The binder covers a largely helical surface of very short patch repair endonuclease, a DNA repair enzyme from Pseudomonadota. Exposed methionine and isoleucine side chains lie beside a group of aromatic rings, with arginines and lysines around them.

Target sequence: MVDFVDLPTRSRMMAAIKGRNTRPELRVRQALHSLGFRYRLHSDSLPGRPDIVFPKYNAVLFIHGCFWHRHQGCRYSTMPATRADFWTAKFAQNQRRDIDQRDLLVQSGWRVATVWGCVLMTVDISEALDAIVRWLLSRDMEMQFPPSLADQSLVSHGSIHSMR

The starting design is a 79-residue minibinder that meets this surface mainly through helices 1 and 3.

Starting sequence: MPPDEIFFQHLLAFFAGLGRPLEAVRRSMARLLEEAKRLLERGQATSPRSREDLEDVVDHFEFRLDAGQVEPFARRVLQ

Folding the sequences together gives this model.
Amino acid sequence: MVDFVDLPTRSRMMAAIKGRNTRPELRVRQALHSLGFRYRLHSDSLPGRPDIVFPKYNAVLFIHGCFWHRHQGCRYSTMPATRADFWTAKFAQNQRRDIDQRDLLVQSGWRVATVWGCVLMTVDISEALDAIVRWLLSRDMEMQFPPSLADQSLVSHGSIHSMR
Amino acid sequence: MPPDEIFFQHLLAFFAGLGRPLEAVRRSMARLLEEAKRLLERGQATSPRSREDLEDVVDHFEFRLDAGQVEPFARRVLQ
């Protein structure tokens, strides 16, 4: 008799394959739960399988690994030393998929946040948490943390958008 | 049994074998990479979840084989 691999076991295998991404996600979930936010992890039916879904806020959160999702200017967004043409094409496909999935979610009325993994690997993630909470309580449809270079043009307002 | 479920059985066996000599682990990882690629090429994932999991296996195993990161992966998982 051949038994299917159960979902908890499969999830553990996939987390191991992807490395430490689950730890940043856990830190965020635990903090938000402590602040009273309710969320779901049942994301299989949504474009891009968002890491966290907040039904009350009609919002989803992606935690993007900087290497795979090509965080612009990030020290973790390195290029493999071999097979550069292959990896360049693979990264371009990932970026197009990210854009398409975000657009589908927004077109369906979902609010979409992206938080880059690099800011969640530090000892203190309070700035990222503050950005998530402020966004959840806002009416804004989209958010990225750290903010994009266009958002950094507003640095004179005392913003913490620059993470360099 | 659907082919993608068979793959996940093979993946489970791979994890059980991570204590074997490095070259055996490397060969097993490379075999699984090619199996996952074939399943994706043939459209044999039975769900969106399975397709995404297979894509993650391909991406991460390809990187680890290309970058010489098989031993660090095995060591981390075994601790």
């Amino acid at each position: 008799m051949v038994d299917f691999v159960d979902l908890p076991t499969r999830s553990r295998m996939m987390a191991a394959i992807k490395g430490r991404n689950t730890r940043p996600e856990l830190r965020v979930r635990q903090a938000l739960h402590s602040l009273g936010f309710r969320y779901r992890l049942h994301s299989d039916s949504l474009p891009g399988r968002p890491d966290i879904v907040f039904p009350k806020y009609n919002a989803v959160l992606f935690i993007h690994g900087c290497f795979w999702h090509r965080h612009q200017g990030c020290r973790y967004s390195t290029m493999p030393a071999t097979r550069a043409d292959f990896w360049t094409a693979k990264f371009a496909q990932n970026q197009r998929r990210d854009i398409d999935q975000r657009d589908l979610l927004v077109q369906s009325g979902w609010r979409v946040a992206t938080v880059w993994g690099c800011v969640l690997m530090t000892v203190d993630i309070s700035e990222a948490l503050d950005a998530i909470v402020r966004w959840l309580l806002s009416r804004d449809m989209e958010m990225q943390f750290p903010p994009s270079l266009a958002d950094q043009s507003l640095v004179s307002h005392g913003s913490i958008h620059s993470m360099r | 049994m659907p082919p993608d479920e068979i793959f996940f059985q093979h993946l489970l066996a791979f994890f059980a074998g991570l204590g074997r000599p490095l070259e055996a682990v490397r060969r097993s990882m490379a075999r699984l990479l090619e199996e996952a690629k074939r399943l994706l090429e043939r459209g044999q994932a039975t769900s969106p979840r399975s397709r995404e999991d297979l894509e993650d296996v391909v991406d991460h195993f390809e990187f680890r084989l290309d970058a010489g990161q098989v031993e660090p992966f095995a060591r981390r998982v075994l601790q």

All structures and binding effects described here come from computational prediction, and none has been measured. Each design mutates the reference, the best design so far, and is compared with it.

## Design 1: Positions 15 and 63

What happens when binder Phe15 and Phe63 both change to Ile?

Result: The pair is predicted to weaken binding. Phe15 in helix 1 rests against target Met13, Ala16 and Ile17, whereas Ile15 only grazes Met13 and Ile17. In helix 3, position 63 leaves target Phe67, Trp68 and Trp87 for Tyr76. Lost aromatic packing is a plausible cause, though neither mutation is isolated. The starting design remains the reference.

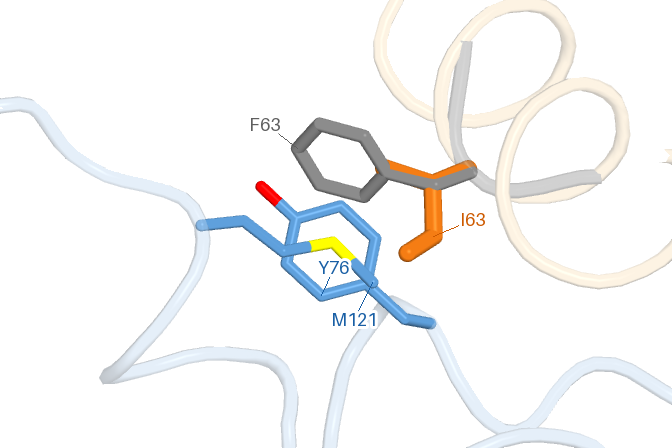
Phe63 to Ile, with the old binder overlaid on the new pose, shows the old side chain in gray, the new in orange, and target Tyr76 and Met121 in blue. Only one of the repeated predictions is pictured each time, with dashes for its possible hydrogen bonds; the description keeps to bonds found in a majority of the models.

## Design 2: Positions 11 and 57

How does the binder fare with Leu11 to Tyr and Val57 to Ala?

Result: These mutations are predicted to be strongly deleterious and are dropped. Leu11 lies against target Met13 and Ile17, and Val57 against target Met14. The variant cannot be placed reliably, so its contacts are unknown. A bulky, more polar ring and a shortened side chain may fit this nonpolar patch poorly.

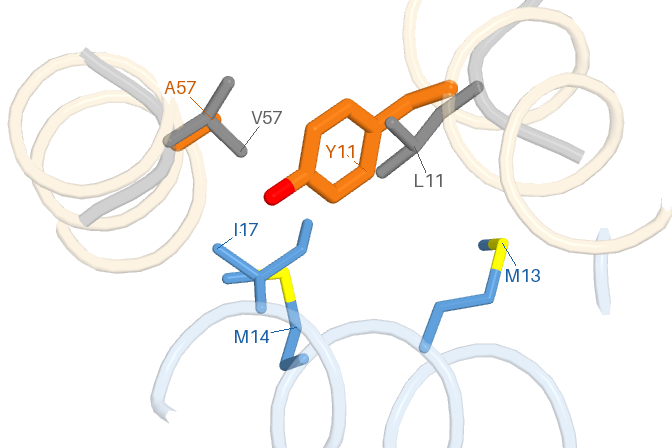
Leu11 to Tyr and Val57 to Ala are overlaid on the earlier pose beside target Met13, Met14 and Ile17.

## Design 3: Three valines

What if binder Glu5, Phe15 and Asp59 all change to Val?

Result: Binding is predicted to weaken, so the reference stays. Glu5 and Asp59 form salt bridges with target Arg10 and Lys90, respectively, and Phe15 covers the patch around target Met13. Valine offers neither charge nor a ring, but the new pose is too uncertain to show which loss matters.

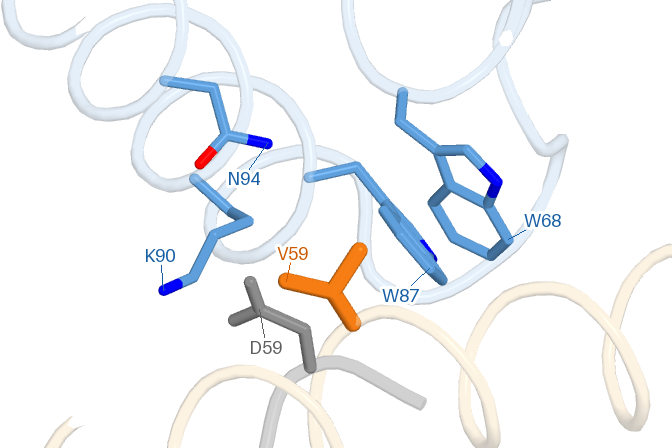
Asp59 to Val appears with target Trp68, Trp87, Lys90 and Asn94.

## Design 4: Positions 58, 60 and 64

What do Val58 to Ala, His60 to Ala and Arg64 to Met do in binder helix 3?

Result: The set is predicted to be neutral and is not kept. His60 and Arg64 lose their hydrogen bonds to the backbone of target Ile17, and their replacements make only glancing contact. Position 58 has no stable target contact in either form. Those bonds may be dispensable, or the mutations may offset one another.

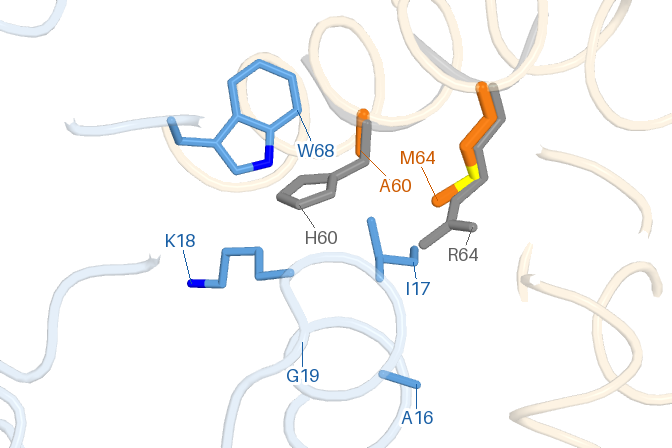
His60 to Ala and Arg64 to Met are shown near target Ile17, Lys18 and Trp68.

## Design 5: Positions 52, 57 and 60

How does binder helix 3 respond to Glu52 to Trp, Val57 to Leu and His60 to Met?

Result: Predicted binding is about the same, and the reference stands. Trp52 gives up the salt bridge to target Arg49, while position 57 shifts from target Met14 to Ile17. Met60 loses the histidine's hydrogen bond but still lies against target Ile17, Lys18 and Trp68, suggesting that packing can suffice here.

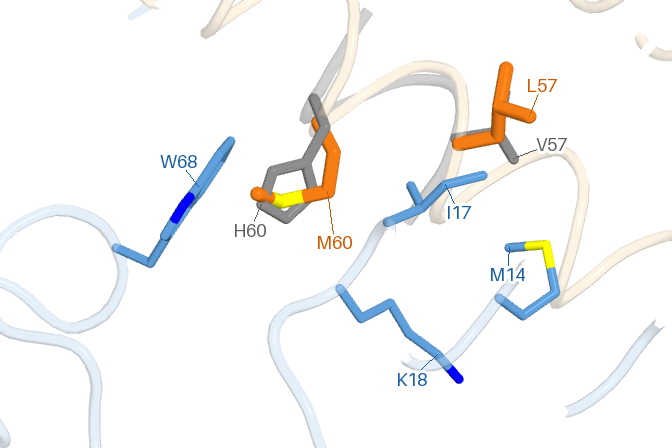
His60 to Met and Val57 to Leu appear with target Met14, Ile17, Lys18 and Trp68.

## Design 6: Positions 8 and 59

What follows from binder Phe8 to Trp and Asp59 to Glu?

Result: A neutral effect is predicted, and neither is retained. Trp8 meets target Val5 and Arg10, as Phe8 does. The longer Glu59 trades the salt bridge with target Lys90 for a hydrogen bond to the Gly65 backbone. Elsewhere, new packing against target aromatics may balance lost polar contacts with target Arg10.

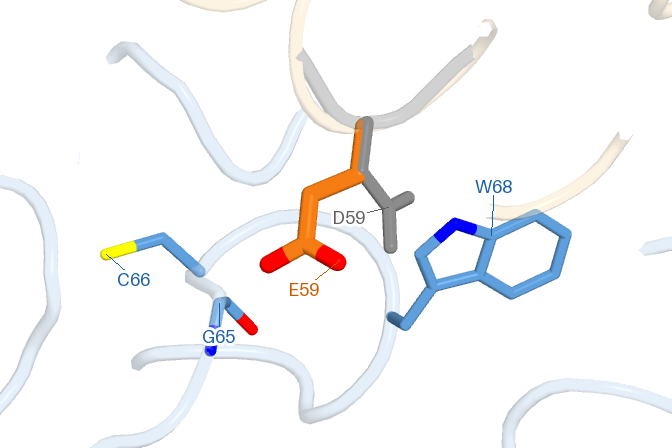
Asp59 to Glu is drawn with target Gly65, Cys66 and Trp68, with the old binder overlaid on the new pose.

## Design 7: Positions 15 and 63 again

What happens with binder Phe15 to Leu and Phe63 to Tyr?

Result: The pair is predicted to be beneficial and gives the new reference. Tyr63 keeps the ring's contacts with target Phe67, Trp68 and Trp87 and also reaches Pro80. Leu15 retains target Met13 and Ile17 but loses Ala16. Tyrosine's added reach may explain the gain, although the mutations are not tested separately.

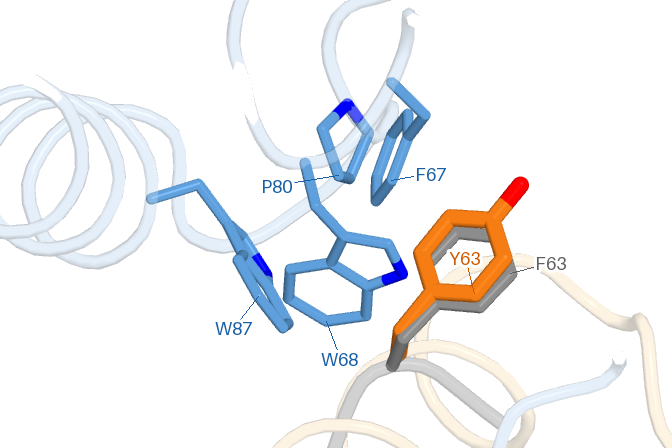
Phe63 to Tyr is shown among target Phe67, Trp68, Pro80 and Trp87.

## Design 8: Positions 49 and 73

How do binder Arg49 to Glu and Phe73 to Leu affect the interface?

Result: Together they are predicted to be deleterious and are discarded. Glu49 removes a positive charge near the target's own Arg49 but sits against target Asp44, another like charge. In helix 4, Phe73 rests on target Ile17, which Leu73 only brushes. Either change could be responsible.

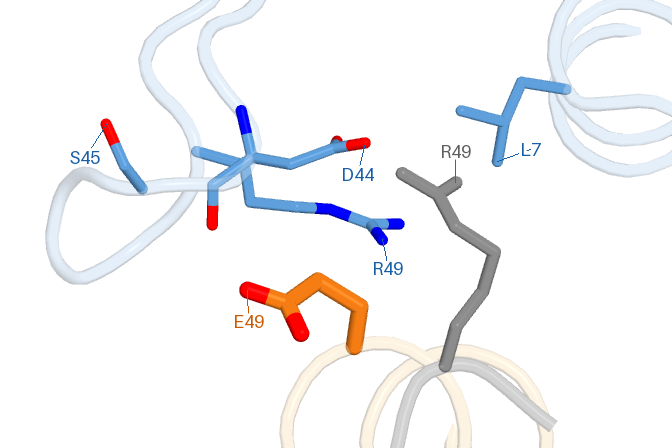
Binder Arg49 to Glu appears with target Leu7, Asp44, Ser45 and Arg49.

## Design 9: Two methionines

What if binder Phe61 and Arg64 both change to Met?

Result: This is predicted to strengthen binding, and both enter the reference. Phe61's packing against target Ile17 and Arg64's hydrogen bond to its backbone give way to marginal contact. Binder Met1 gains target Val2, while binder Leu15 loses target Ile17. These contacts do not explain the improvement.

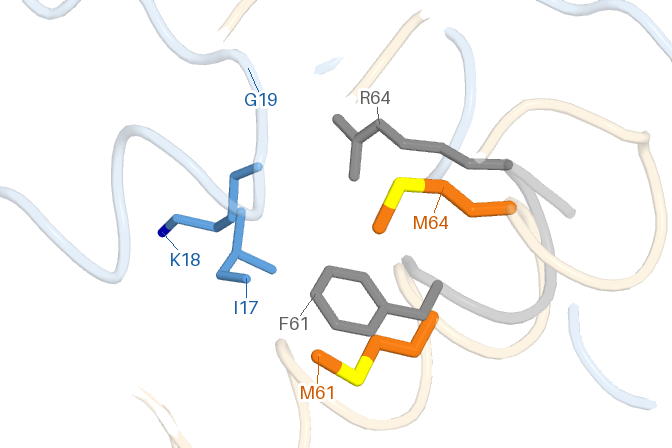
Arg64 to Met and Phe61 to Met are drawn beside target Ile17, Lys18 and Gly19.

## Design 10: Positions 15 and 56

What comes of binder Leu15 to Phe with Asp56 to Trp?

Result: Binding is predicted to weaken greatly, leaving the reference unchanged. Trp56 lies against target Ile17 and Lys18 but cannot keep the aspartate's salt bridge to Lys18. Position 15 moves from target Met13 to Ile17, and binder Glu5 loses its salt bridge to target Arg10. The new packing apparently fails to repay these losses.

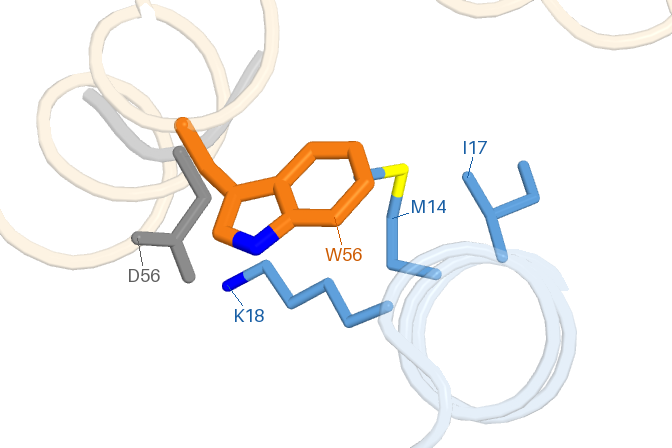
Asp56 to Trp is shown with target Met14, Ile17 and Lys18.

## Design 11: Position 60

What does binder His60 to Ala do alone?

Result: It is predicted to be strongly deleterious, so histidine stays. Here His60 contacts target Ile17, Lys18 and Trp68 and hydrogen-bonds to Trp68. Alanine reaches only Ile17, probably leaving the other two poorly covered. The neutral outcome of design 4 suggests that this cost depends on the surrounding residues.

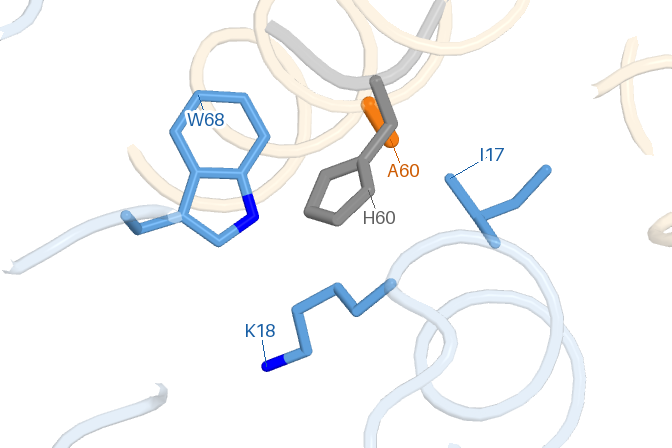
His60 to Ala appears beside target Ile17, Lys18 and Trp68.

## Design 12: Positions 15, 56 and 58

How does the binder fare with Leu15 to Phe, Asp56 to Trp and Val58 to Ala?

Result: The combination is predicted to strengthen binding and becomes the reference. Phe15 again covers target Met13, Ala16 and Ile17. In place of a salt bridge, Trp56 spreads across target Lys18, Trp68, His69 and Arg97, aromatic and cationic neighbors that suit an indole ring.

Only Val58 to Ala separates this from design 10, so it makes the difference in this setting. Since neither Val58 nor Ala58 has a stable target contact, the effect is probably indirect, perhaps letting helix 3 settle differently.

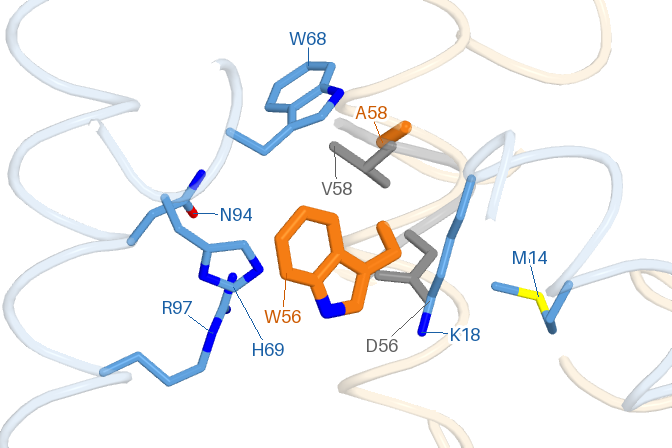
Asp56 to Trp and Val58 to Ala are drawn with target Met14, Lys18, Trp68, His69, Asn94 and Arg97.

## Design 13: Positions 50, 59 and 63

What follows from binder Ser50 to Asp, Asp59 to Glu and Tyr63 to Met?

Result: Much weaker binding is predicted, and the set is dropped. Asp50 turns a hydrogen bond with target Arg10 into a salt bridge. Glu59 still pairs with target Lys90 but leaves Trp68. Met63 retains target Trp68 and Trp87 while losing Phe67 and Pro80. As in design 1, removing this ring is a plausible but unisolated cause.

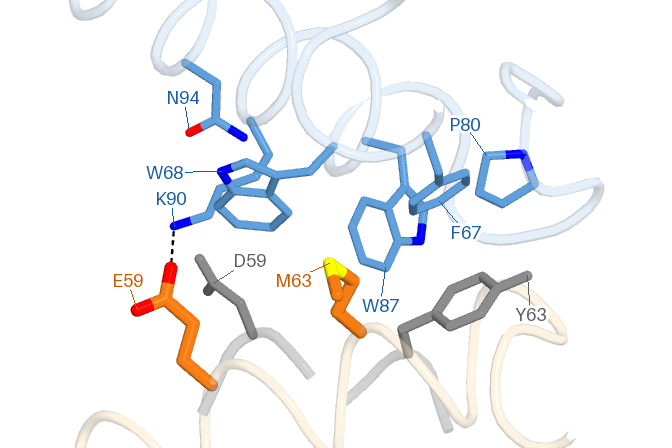
Tyr63 to Met and Asp59 to Glu appear with target Phe67, Trp68, Pro80, Trp87 and Lys90.

## Design 14: Position 66

What is the effect of binder Asp66 to Pro?

Result: The mutation is predicted to be highly deleterious and is not kept. Asp66 hydrogen-bonds to target Thr82 and Trp87, whereas Pro66 merely skims Tyr76. The binder shifts, and even distant helix 1 contacts break. Proline lacks a backbone amide hydrogen, so it may also distort helix 3.

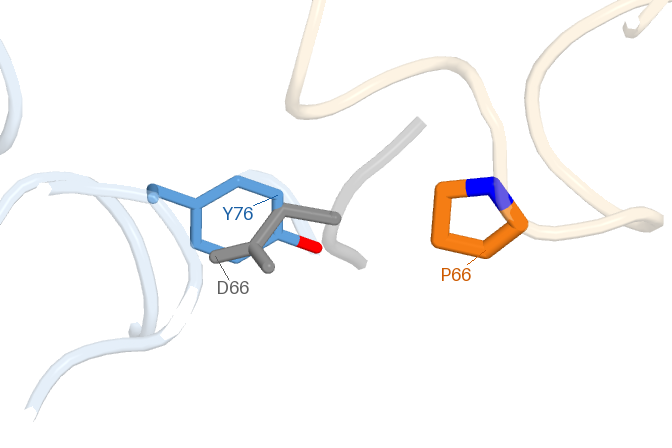
Asp66 to Pro is shown near target Tyr76, with the old binder overlaid on the new pose.

## Design 15: Position 60 again

What does binder His60 to Ala do in the current reference?

Result: Here it is predicted to be beneficial and is carried forward. As in design 11, Ala60 keeps target Ile17 and loses Lys18 and Trp68. Now, however, binder Trp56 covers both and gains target Asn94, so alanine may give the indole room. Ala58 may also matter, since design 4 contains it and tolerates Ala60 without Trp56.

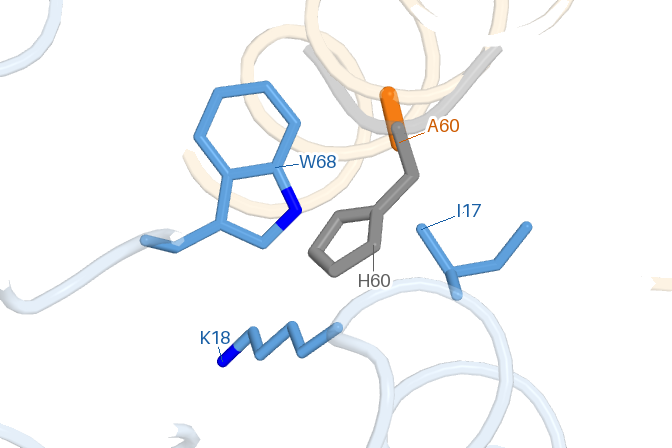
His60 to Ala is drawn with target Ile17, Lys18 and Trp68.

## What this target wants

Design 15 is the best overall, with predicted binding far stronger than at the start. It carries Asp56 to Trp, Val58 to Ala, His60 to Ala, Phe61 to Met, Phe63 to Tyr and Arg64 to Met.

Final sequence: MPPDEIFFQHLLAFFAGLGRPLEAVRRSMARLLEEAKRLLERGQATSPRSREDLEWVADAMEYMLDAGQVEPFARRVLQ

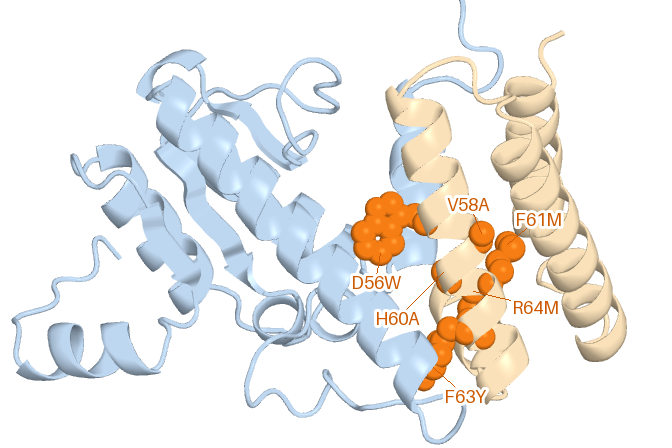
The final complex shows the target in pale blue and the binder in pale orange, with side chains that differ from the start as orange spheres.

The predictions favor nonpolar side chains at binder positions 11, 12, 15, 57 and 73, covering target Met13, Met14 and Ile17. They favor an aromatic ring at 63 against target Phe67, Trp68 and Trp87, and Trp at 56 when Ala58 accompanies it, with Ala60 helping in that setting. Around this core, the favored design keeps acidic residues at 5, 53, 59 and 62 facing target arginines and Lys90, and a hydrogen-bonding Asp66.

The predictions disfavor proline at 66, and Trp56 or Ala60 while Val58 remains. They also disfavor combinations that remove the ring at 63 or shrink the side chains at 57 or 73.